The target is the ribonuclease P protein component.

Target sequence: MSPVIARLSGEHNFLNIYRHGRRFKTSVAQLAYLRLKSEPTRVAVVVSKKISNLATKRNLYKRRLWACLRQQRQLLPVKGYNVIITALPAIKNLTYQELNREIEGLIAKLK

Starting nanobody, numbered sequentially along the chain: QVQLVETGGGLVQPGGSLRLSCTASGFISRLSIMNWVRQAPGKGLEWLSGITVAFGDTYYADSVKGRFTISRDNAKNTLYLQMNSLQPDDTAVYFCAKLPLQLFFLLGNPSLFDYWGQGTQVTVSS

In silico complex, binder last:
Amino acid sequence: MSPVIARLSGEHNFLNIYRHGRRFKTSVAQLAYLRLKSEPTRVAVVVSKKISNLATKRNLYKRRLWACLRQQRQLLPVKGYNVIITALPAIKNLTYQELNREIEGLIAKLK
Amino acid sequence: QVQLVETGGGLVQPGGSLRLSCTASGFISRLSIMNWVRQAPGKGLEWLSGITVAFGDTYYADSVKGRFTISRDNAKNTLYLQMNSLQPDDTAVYFCAKLPLQLFFLLGNPSLFDYWGQGTQVTVSS
Repeated sequence: MSPVIARLSGEHNFLNIYRHGRRFKTSVAQLAYLRLKSEPTRVAVVVSKKISNLATKRNLYKRRLWACLRQQRQLLPVKGYNVIITALPAIKNLTYQELNREIEGLIAKLK
Repeated sequence: QVQLVETGGGLVQPGGSLRLSCTASGFISRLSIMNWVRQAPGKGLEWLSGITVAFGDTYYADSVKGRFTISRDNAKNTLYLQMNSLQPDDTAVYFCAKLPLQLFFLLGNPSLFDYWGQGTQVTVSS
């Protein structure tokens, strides 16, 4: 059975994270998150037009990030976080293995 | 479709003050940070200040903190920079620029901002 990671949506939720949450940045991605009491962990992945003007390319990077998240899902807290992962331009230069290692490091920051 | 137009630049004596305006034509998302950036002759871009559209939270570079004040009038869709105690080193072209809030961590790295105005010249000279 494939793991399902709950998706984060809604402007209010994004604004709450950016106003009240914590941020951590690497050379290839930013993690922004807000700690919750007992609600399920929800994740959004953002790839901006600055990385590529082509929607097909942005969707490719999004799919790669989601694949890494699913591979690392046992490390993701089941409850207690609203999470935004934002791709930076340098992500274009990574292999899947490198991206997967970066995502593992970001998930480790959730505490 | 969004256009940013700066006004209010000019010549001012050392120690003087100027107020810059940046009017946006079109919609500015609440998921935005509006910014002031300058470029002095022969130098790179320097981020000065930003304000979140949704919250009105303000941020300043150390080089201008205490002297410059950013503000925004939501009803007029206009961004302001009040500049006090101007010195010759403040001579530059001043730009307003928009950054998506998702990219907040890029404050201080203005080469990656989305939309820019054409700039307004500020000259501080005796």

All structures and binding effects described here are computed predictions, not measurements.

## Step 1

Q: What does Asp57Leu, in the binder's CDR2, do to the starting design?

A: It is predicted to be harmful. Neither version can be placed reliably on the target, so contacts cannot explain why. The starting design remains the parent, the best design so far.

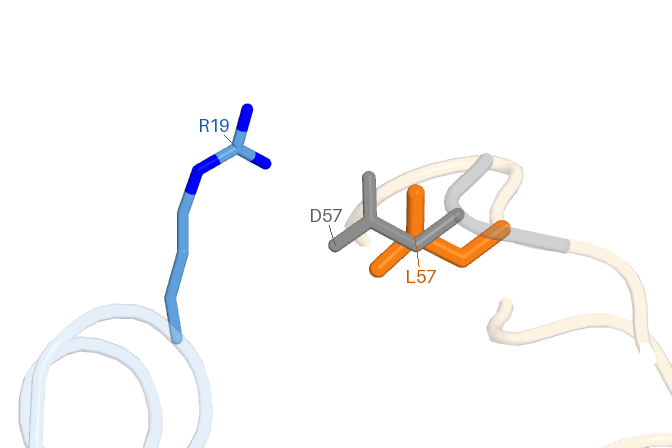
Asp57Leu near target Arg19, with the old side chain gray, the new one orange and the target residue blue. These views use one predicted model apiece and draw its polar contacts as dashes; the text counts only contacts that most of the models share.

## Step 2

Q: How does Leu112Tyr, in CDR3, compare with the parent?

A: Predicted affinity is far higher. The binder, previously without a dependable placement, now has one in which Tyr112 rests against target Pro89. Aromatic rings pair well with proline, which may contribute. The edit is carried forward.

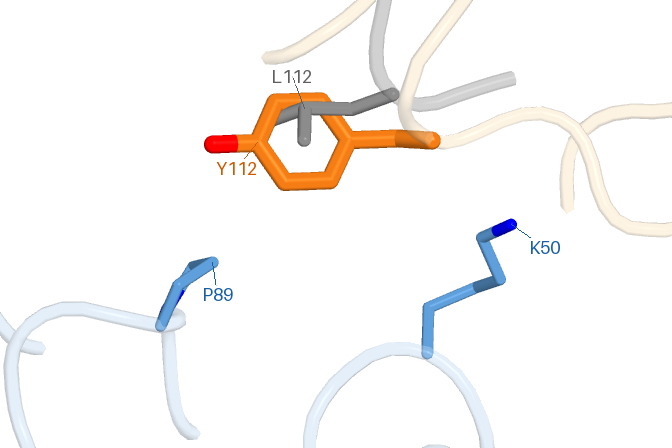
Leu112Tyr with target Lys50 and Pro89.

## Step 3

Q: What follows from Leu106Phe, also in CDR3?

A: It is predicted to stabilize the complex and joins the parent. Phe106 keeps leucine's contact with target Leu88 and adds target Lys25, whose hydrocarbon stem can lie against a ring. This apparently outweighs a lost contact between binder Phe55 and target Tyr18.

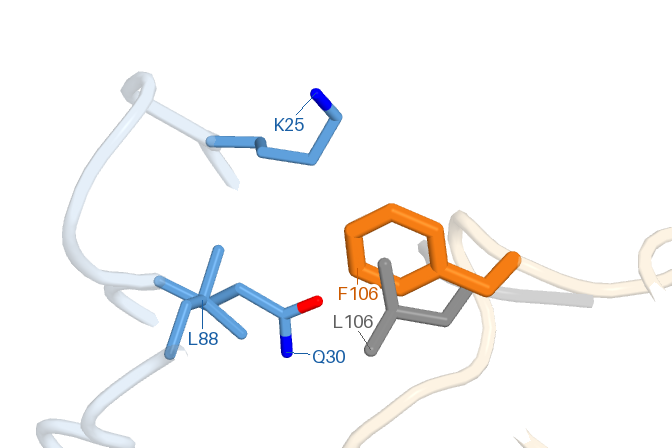
Leu106Phe with target Lys25, Gln30 and Leu88.

## Step 4

Q: How does Leu31Val, in CDR1, fare?

A: It brings a large predicted loss and is dropped. Leucine meets Glu11, Phe14, Leu15 and Tyr18 on a target helix, while valine misses Tyr18. The shorter side chain probably fills this site poorly, and a new backbone hydrogen bond between binder Arg30 and target Glu11 does not compensate.

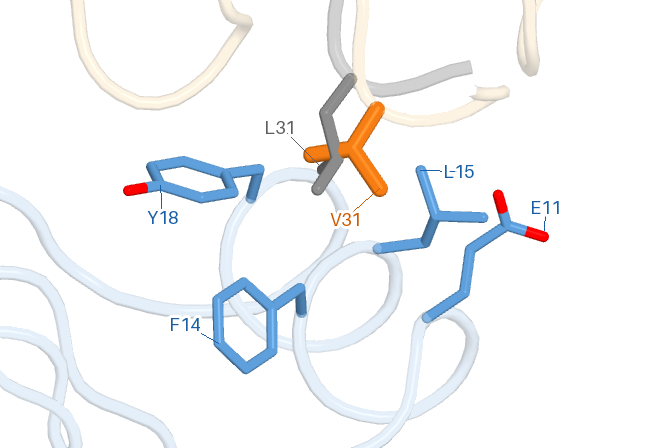
Leu31Val with target Glu11, Phe14, Leu15 and Tyr18.

## Step 5

Q: What about Leu31Ser at the same position?

A: Predicted affinity is about the same, and Leu31 stays. Serine trades leucine's packing for a hydrogen bond to target Glu11, and the binder shifts. Its Ala54 and Phe55 gain target Glu11, and Phe55 also reaches target His12 but leaves Arg19. Binder Arg30 and Ala54 lose target Leu15. The rearrangement may offset the missing leucine.

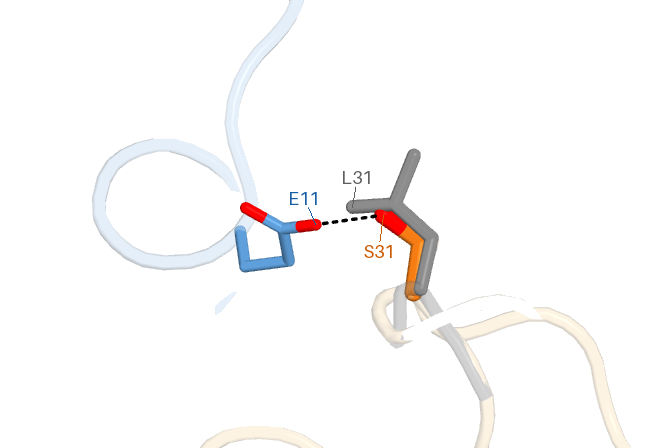
Leu31Ser with target Glu11, the old binder laid onto the new pose.

## Step 6

Q: And what does Leu31His do?

A: It is computed to be strongly unfavorable and is discarded. The variant has no reliable placement, so its contacts are unknown. A rigid, polar ring may fit neither leucine's largely hydrophobic site nor serine's alternative arrangement.

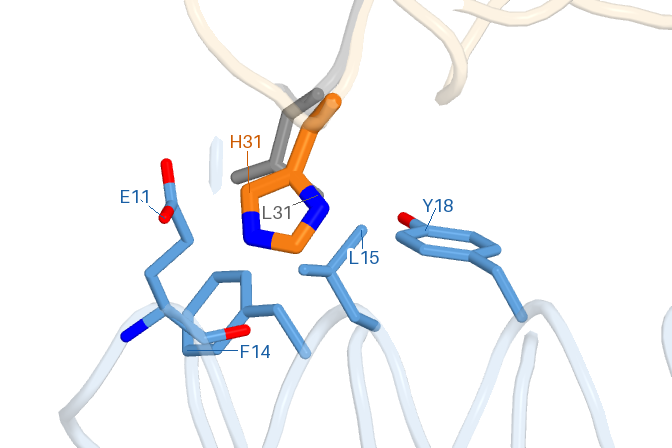
Leu31His laid onto the parent's pose, with target Glu11, Phe14, Leu15 and Tyr18.

## Step 7

Q: What is the effect of Phe105Trp in CDR3?

A: It is predicted to destabilize the complex, so Phe105 stays. Phenylalanine lies across the target's strand residues Arg23, Phe24, Lys25 and Gln30. Tryptophan loses Phe24, suggesting that the larger ring sits less snugly.

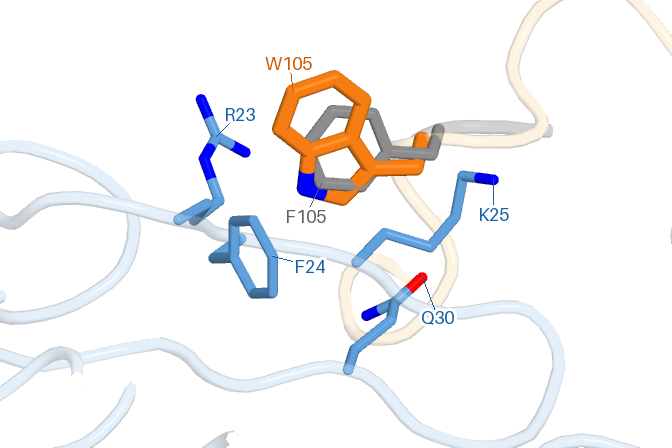
Phe105Trp with target Arg23, Phe24, Lys25 and Gln30.

## Step 8

Q: How does the design respond to Leu103Val in CDR3?

A: The edit is predicted to be harmless but is not adopted. Either side chain only grazes target Gln30, Ser48, Thr86 and Leu88, so trimming probably costs little. An added contact between binder Tyr112 and target Lys50 brings no net benefit.

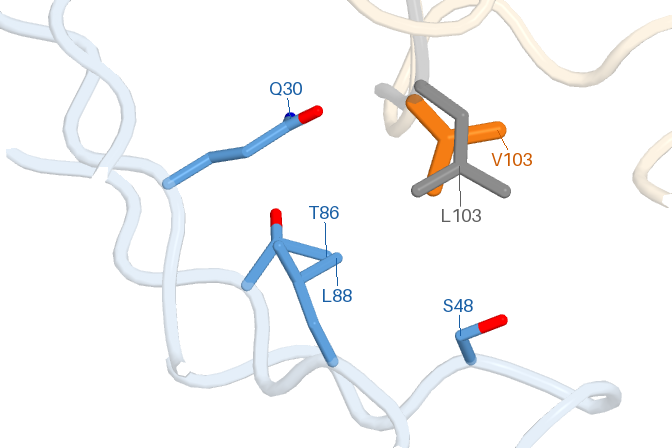
Leu103Val with target Gln30, Ser48, Thr86 and Leu88.

## Step 9

Q: What happens with Tyr112Thr in CDR3?

A: Predicted affinity is lower, and the parent keeps tyrosine. Threonine gives up target Pro89 and only brushes target Lys50, while binder Phe106 loses target Lys25. The ring may help position the loop as well as supply contact.

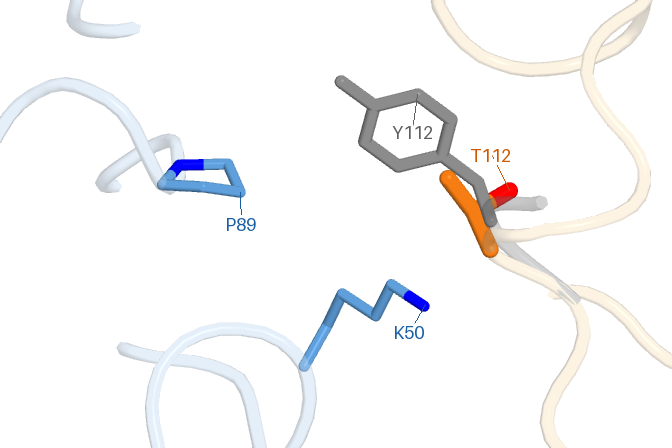
Tyr112Thr with target Lys50 and Pro89.

## Step 10

Q: How does Ser111Arg, in CDR3, compare?

A: It is computed to be neutral, leaving the parent unchanged. Both residues form a backbone hydrogen bond with target Lys50, which probably makes the side chain unimportant.

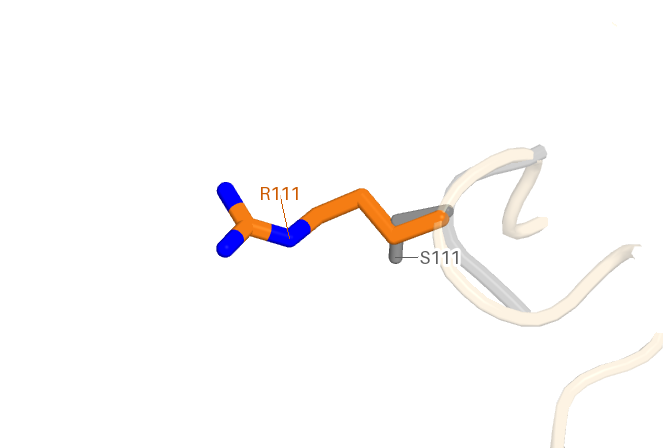
Ser111Arg, with no target residue close enough to be drawn.

## Step 11

Q: What does Gln102Phe do in CDR3?

A: It yields a predicted gain and is carried forward. Phenylalanine preserves glutamine's contacts with target Tyr18 and Val46 and the backbone hydrogen bond to target Gln30. It also reaches target Ser48 and Thr86, so the broad ring likely covers the strand surface more fully.

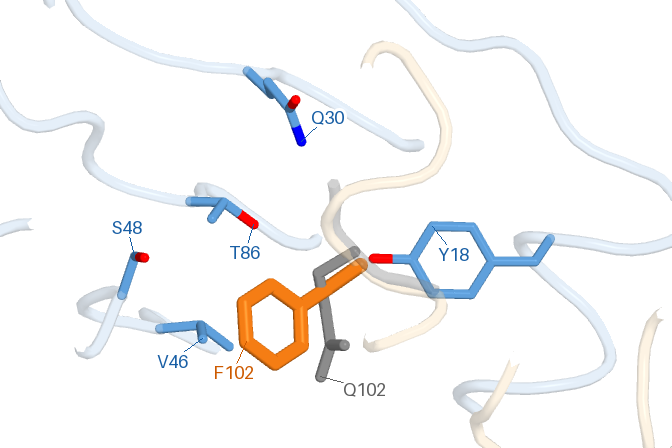
Gln102Phe with target Tyr18, Gln30, Val46, Ser48 and Thr86.

## Step 12

Q: What comes of Arg30Lys in CDR1?

A: Predicted affinity hardly moves, and Arg30 stays. Lysine still touches target Glu11 and Leu15 but lacks arginine's salt bridge to Glu11, suggesting that this bridge adds little.

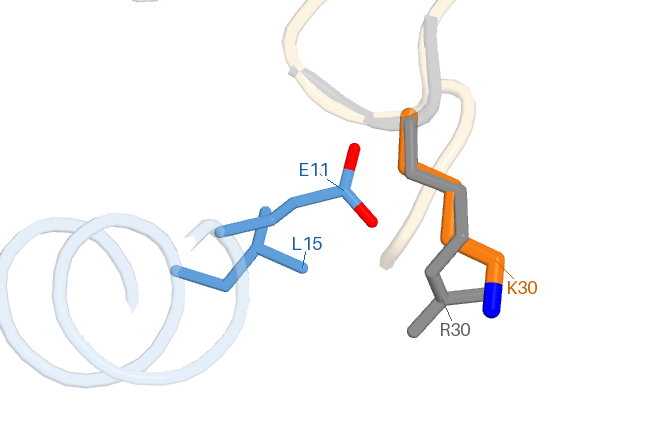
Arg30Lys with target Glu11 and Leu15.

## Step 13

Q: How does Phe105Leu, in CDR3, fare?

A: It is computed to be unfavorable and is dropped. Leucine meets the same target residues, Arg23, Phe24, Lys25 and Gln30, so local contacts do not explain the result, although binder Arg30 loses target Leu15. A flat ring may simply match these strands better.

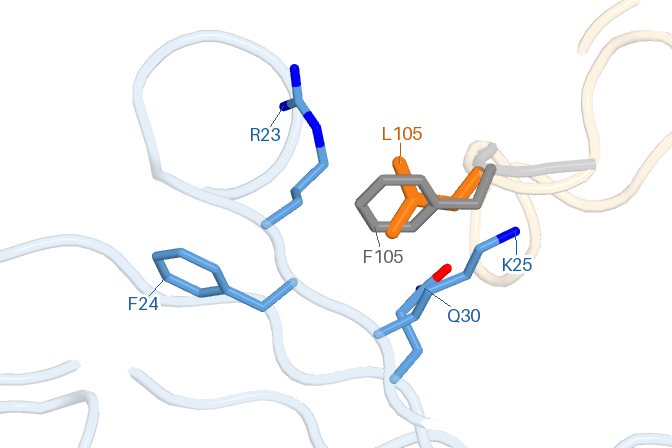
Phe105Leu with target Arg23, Phe24, Lys25 and Gln30.

## Step 14

Q: What is the effect of Phe55Glu in CDR2?

A: It is predicted to destabilize the complex greatly, so Phe55 stays. Phenylalanine leans on target Leu15 and Arg19. Glutamate forms a salt bridge with Arg19 but abandons Leu15, and the charge pair apparently cannot replace that hydrophobic cover.

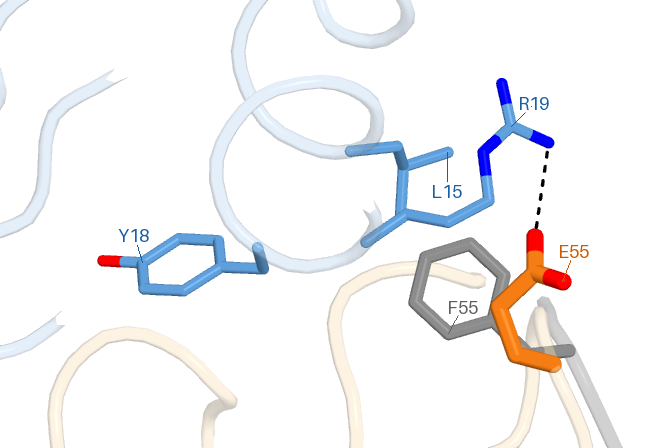
Phe55Glu with target Leu15, Tyr18 and Arg19.

## Step 15

Q: What follows from Ser111Tyr in CDR3?

A: There is no clear predicted gain or loss, and serine remains. Tyrosine retains the backbone hydrogen bond to target Lys50 and also lies against that residue. As with arginine, side-chain identity seems to matter little.

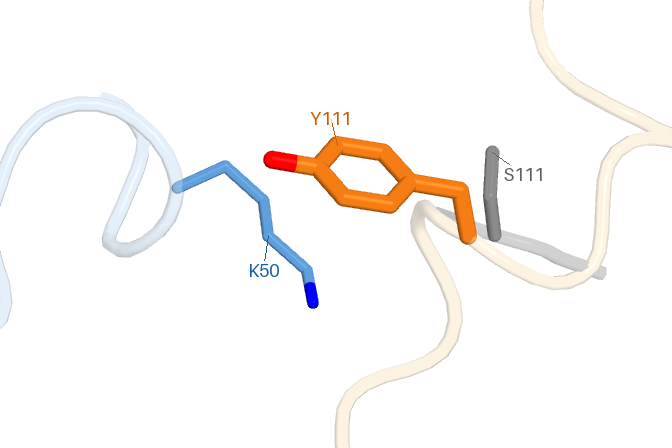
Ser111Tyr with target Lys50.

## Step 16

Q: How does Phe104His, in CDR3, compare with the parent?

A: It is predicted to be harmless, though it is not kept. Histidine maintains phenylalanine's contact with target Arg23 and adds target Tyr18, so this position appears to accept a polar ring.

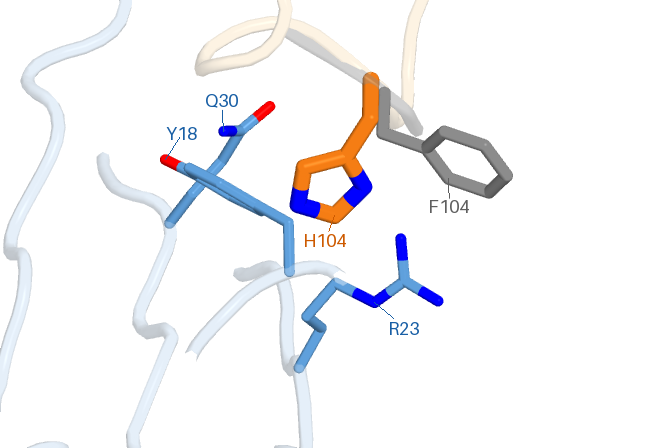
Phe104His with target Tyr18, Arg23 and Gln30.

## Step 17

Q: And what about Phe104Asp?

A: The computed effect is neutral, and Phe104 stays. Aspartate replaces packing against target Arg23 with a salt bridge and touches target Tyr18. Arginine can partner either a ring or a carboxylate, and here the trade seems even.

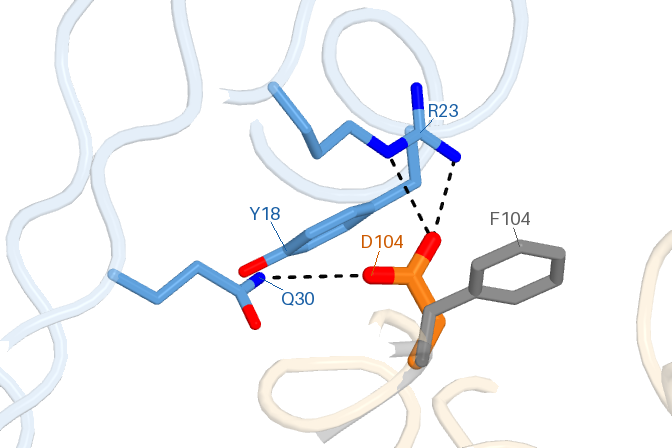
Phe104Asp with target Tyr18, Arg23 and Gln30.

## Step 18

Q: What happens with Tyr115Arg at the end of CDR3?

A: Predicted affinity is essentially unchanged, so the parent stands. Tyrosine only skims target Lys49 and arginine makes no lasting contact, as expected at the edge of an interface.

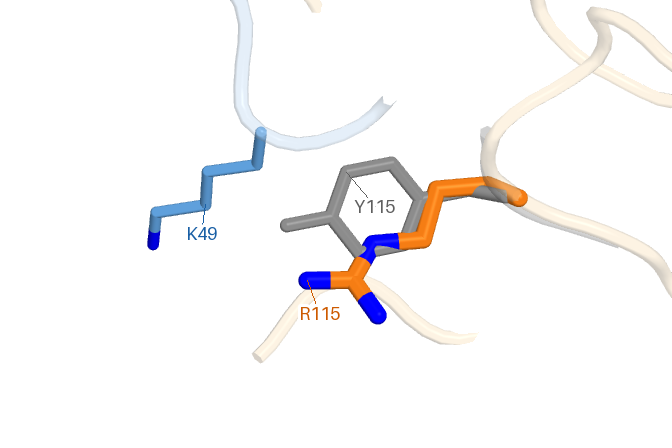
Tyr115Arg with target Lys49.

## Step 19

Q: What does Tyr112Phe do in CDR3?

A: It is computed to be neither favorable nor unfavorable, and tyrosine stays. In this parent Tyr112 lies against target Lys50, whereas phenylalanine meets target Pro89. Together with the leucine and threonine results, this suggests that the ring matters more than its hydroxyl or exact partner.

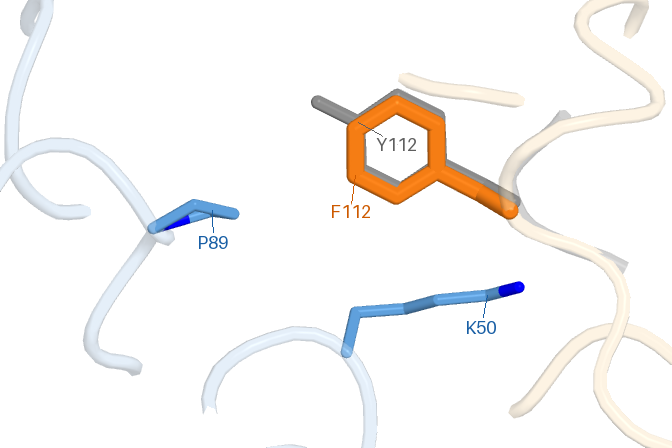
Tyr112Phe with target Lys50 and Pro89.

## What the predictions favor

The best design carries Gln102Phe/Leu106Phe/Leu112Tyr. Its predicted affinity is far higher than the starting design's, and its interface is modelled with moderate confidence.

Final sequence: QVQLVETGGGLVQPGGSLRLSCTASGFISRLSIMNWVRQAPGKGLEWLSGITVAFGDTYYADSVKGRFTISRDNAKNTLYLQMNSLQPDDTAVYFCAKLPLFLFFFLGNPSYFDYWGQGTQVTVSS

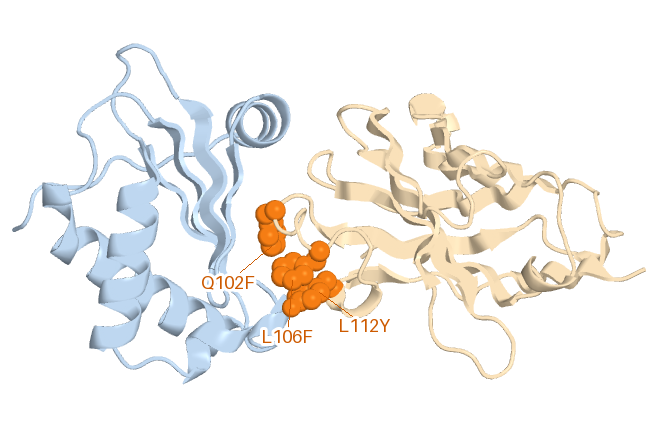
The whole final complex, with the target pale blue, the binder pale orange and the Gln102Phe/Leu106Phe/Leu112Tyr side chains as orange spheres.

The predictions favor an aromatic CDR3 spread over the target's strands and nearby loops. Binder Phe102 covers target Tyr18, Val46, Ser48 and Thr86, binder Phe105 spans target Arg23 to Lys25 and Gln30, and binder Phe106 bridges target Lys25 and Leu88. Position 112 does best with tyrosine or phenylalanine. Backbone hydrogen bonds link binder positions 102 and 111 to target Gln30 and Lys50, respectively.

On the target helix around Leu15, the predictions favor the binder's hydrophobic Leu31 and Phe55, although serine at 31 is tolerated with a shifted pose. Binder Asp57, which forms a salt bridge with target Arg19 in the final model, is preferred to leucine, though they are compared only in the starting design.

Binder positions 30, 103, 104, 111 and 115 accept the edits tried without predicted benefit. The predictions argue against valine or histidine at 31, glutamate at 55, tryptophan or leucine at 105, and losing the ring at 112.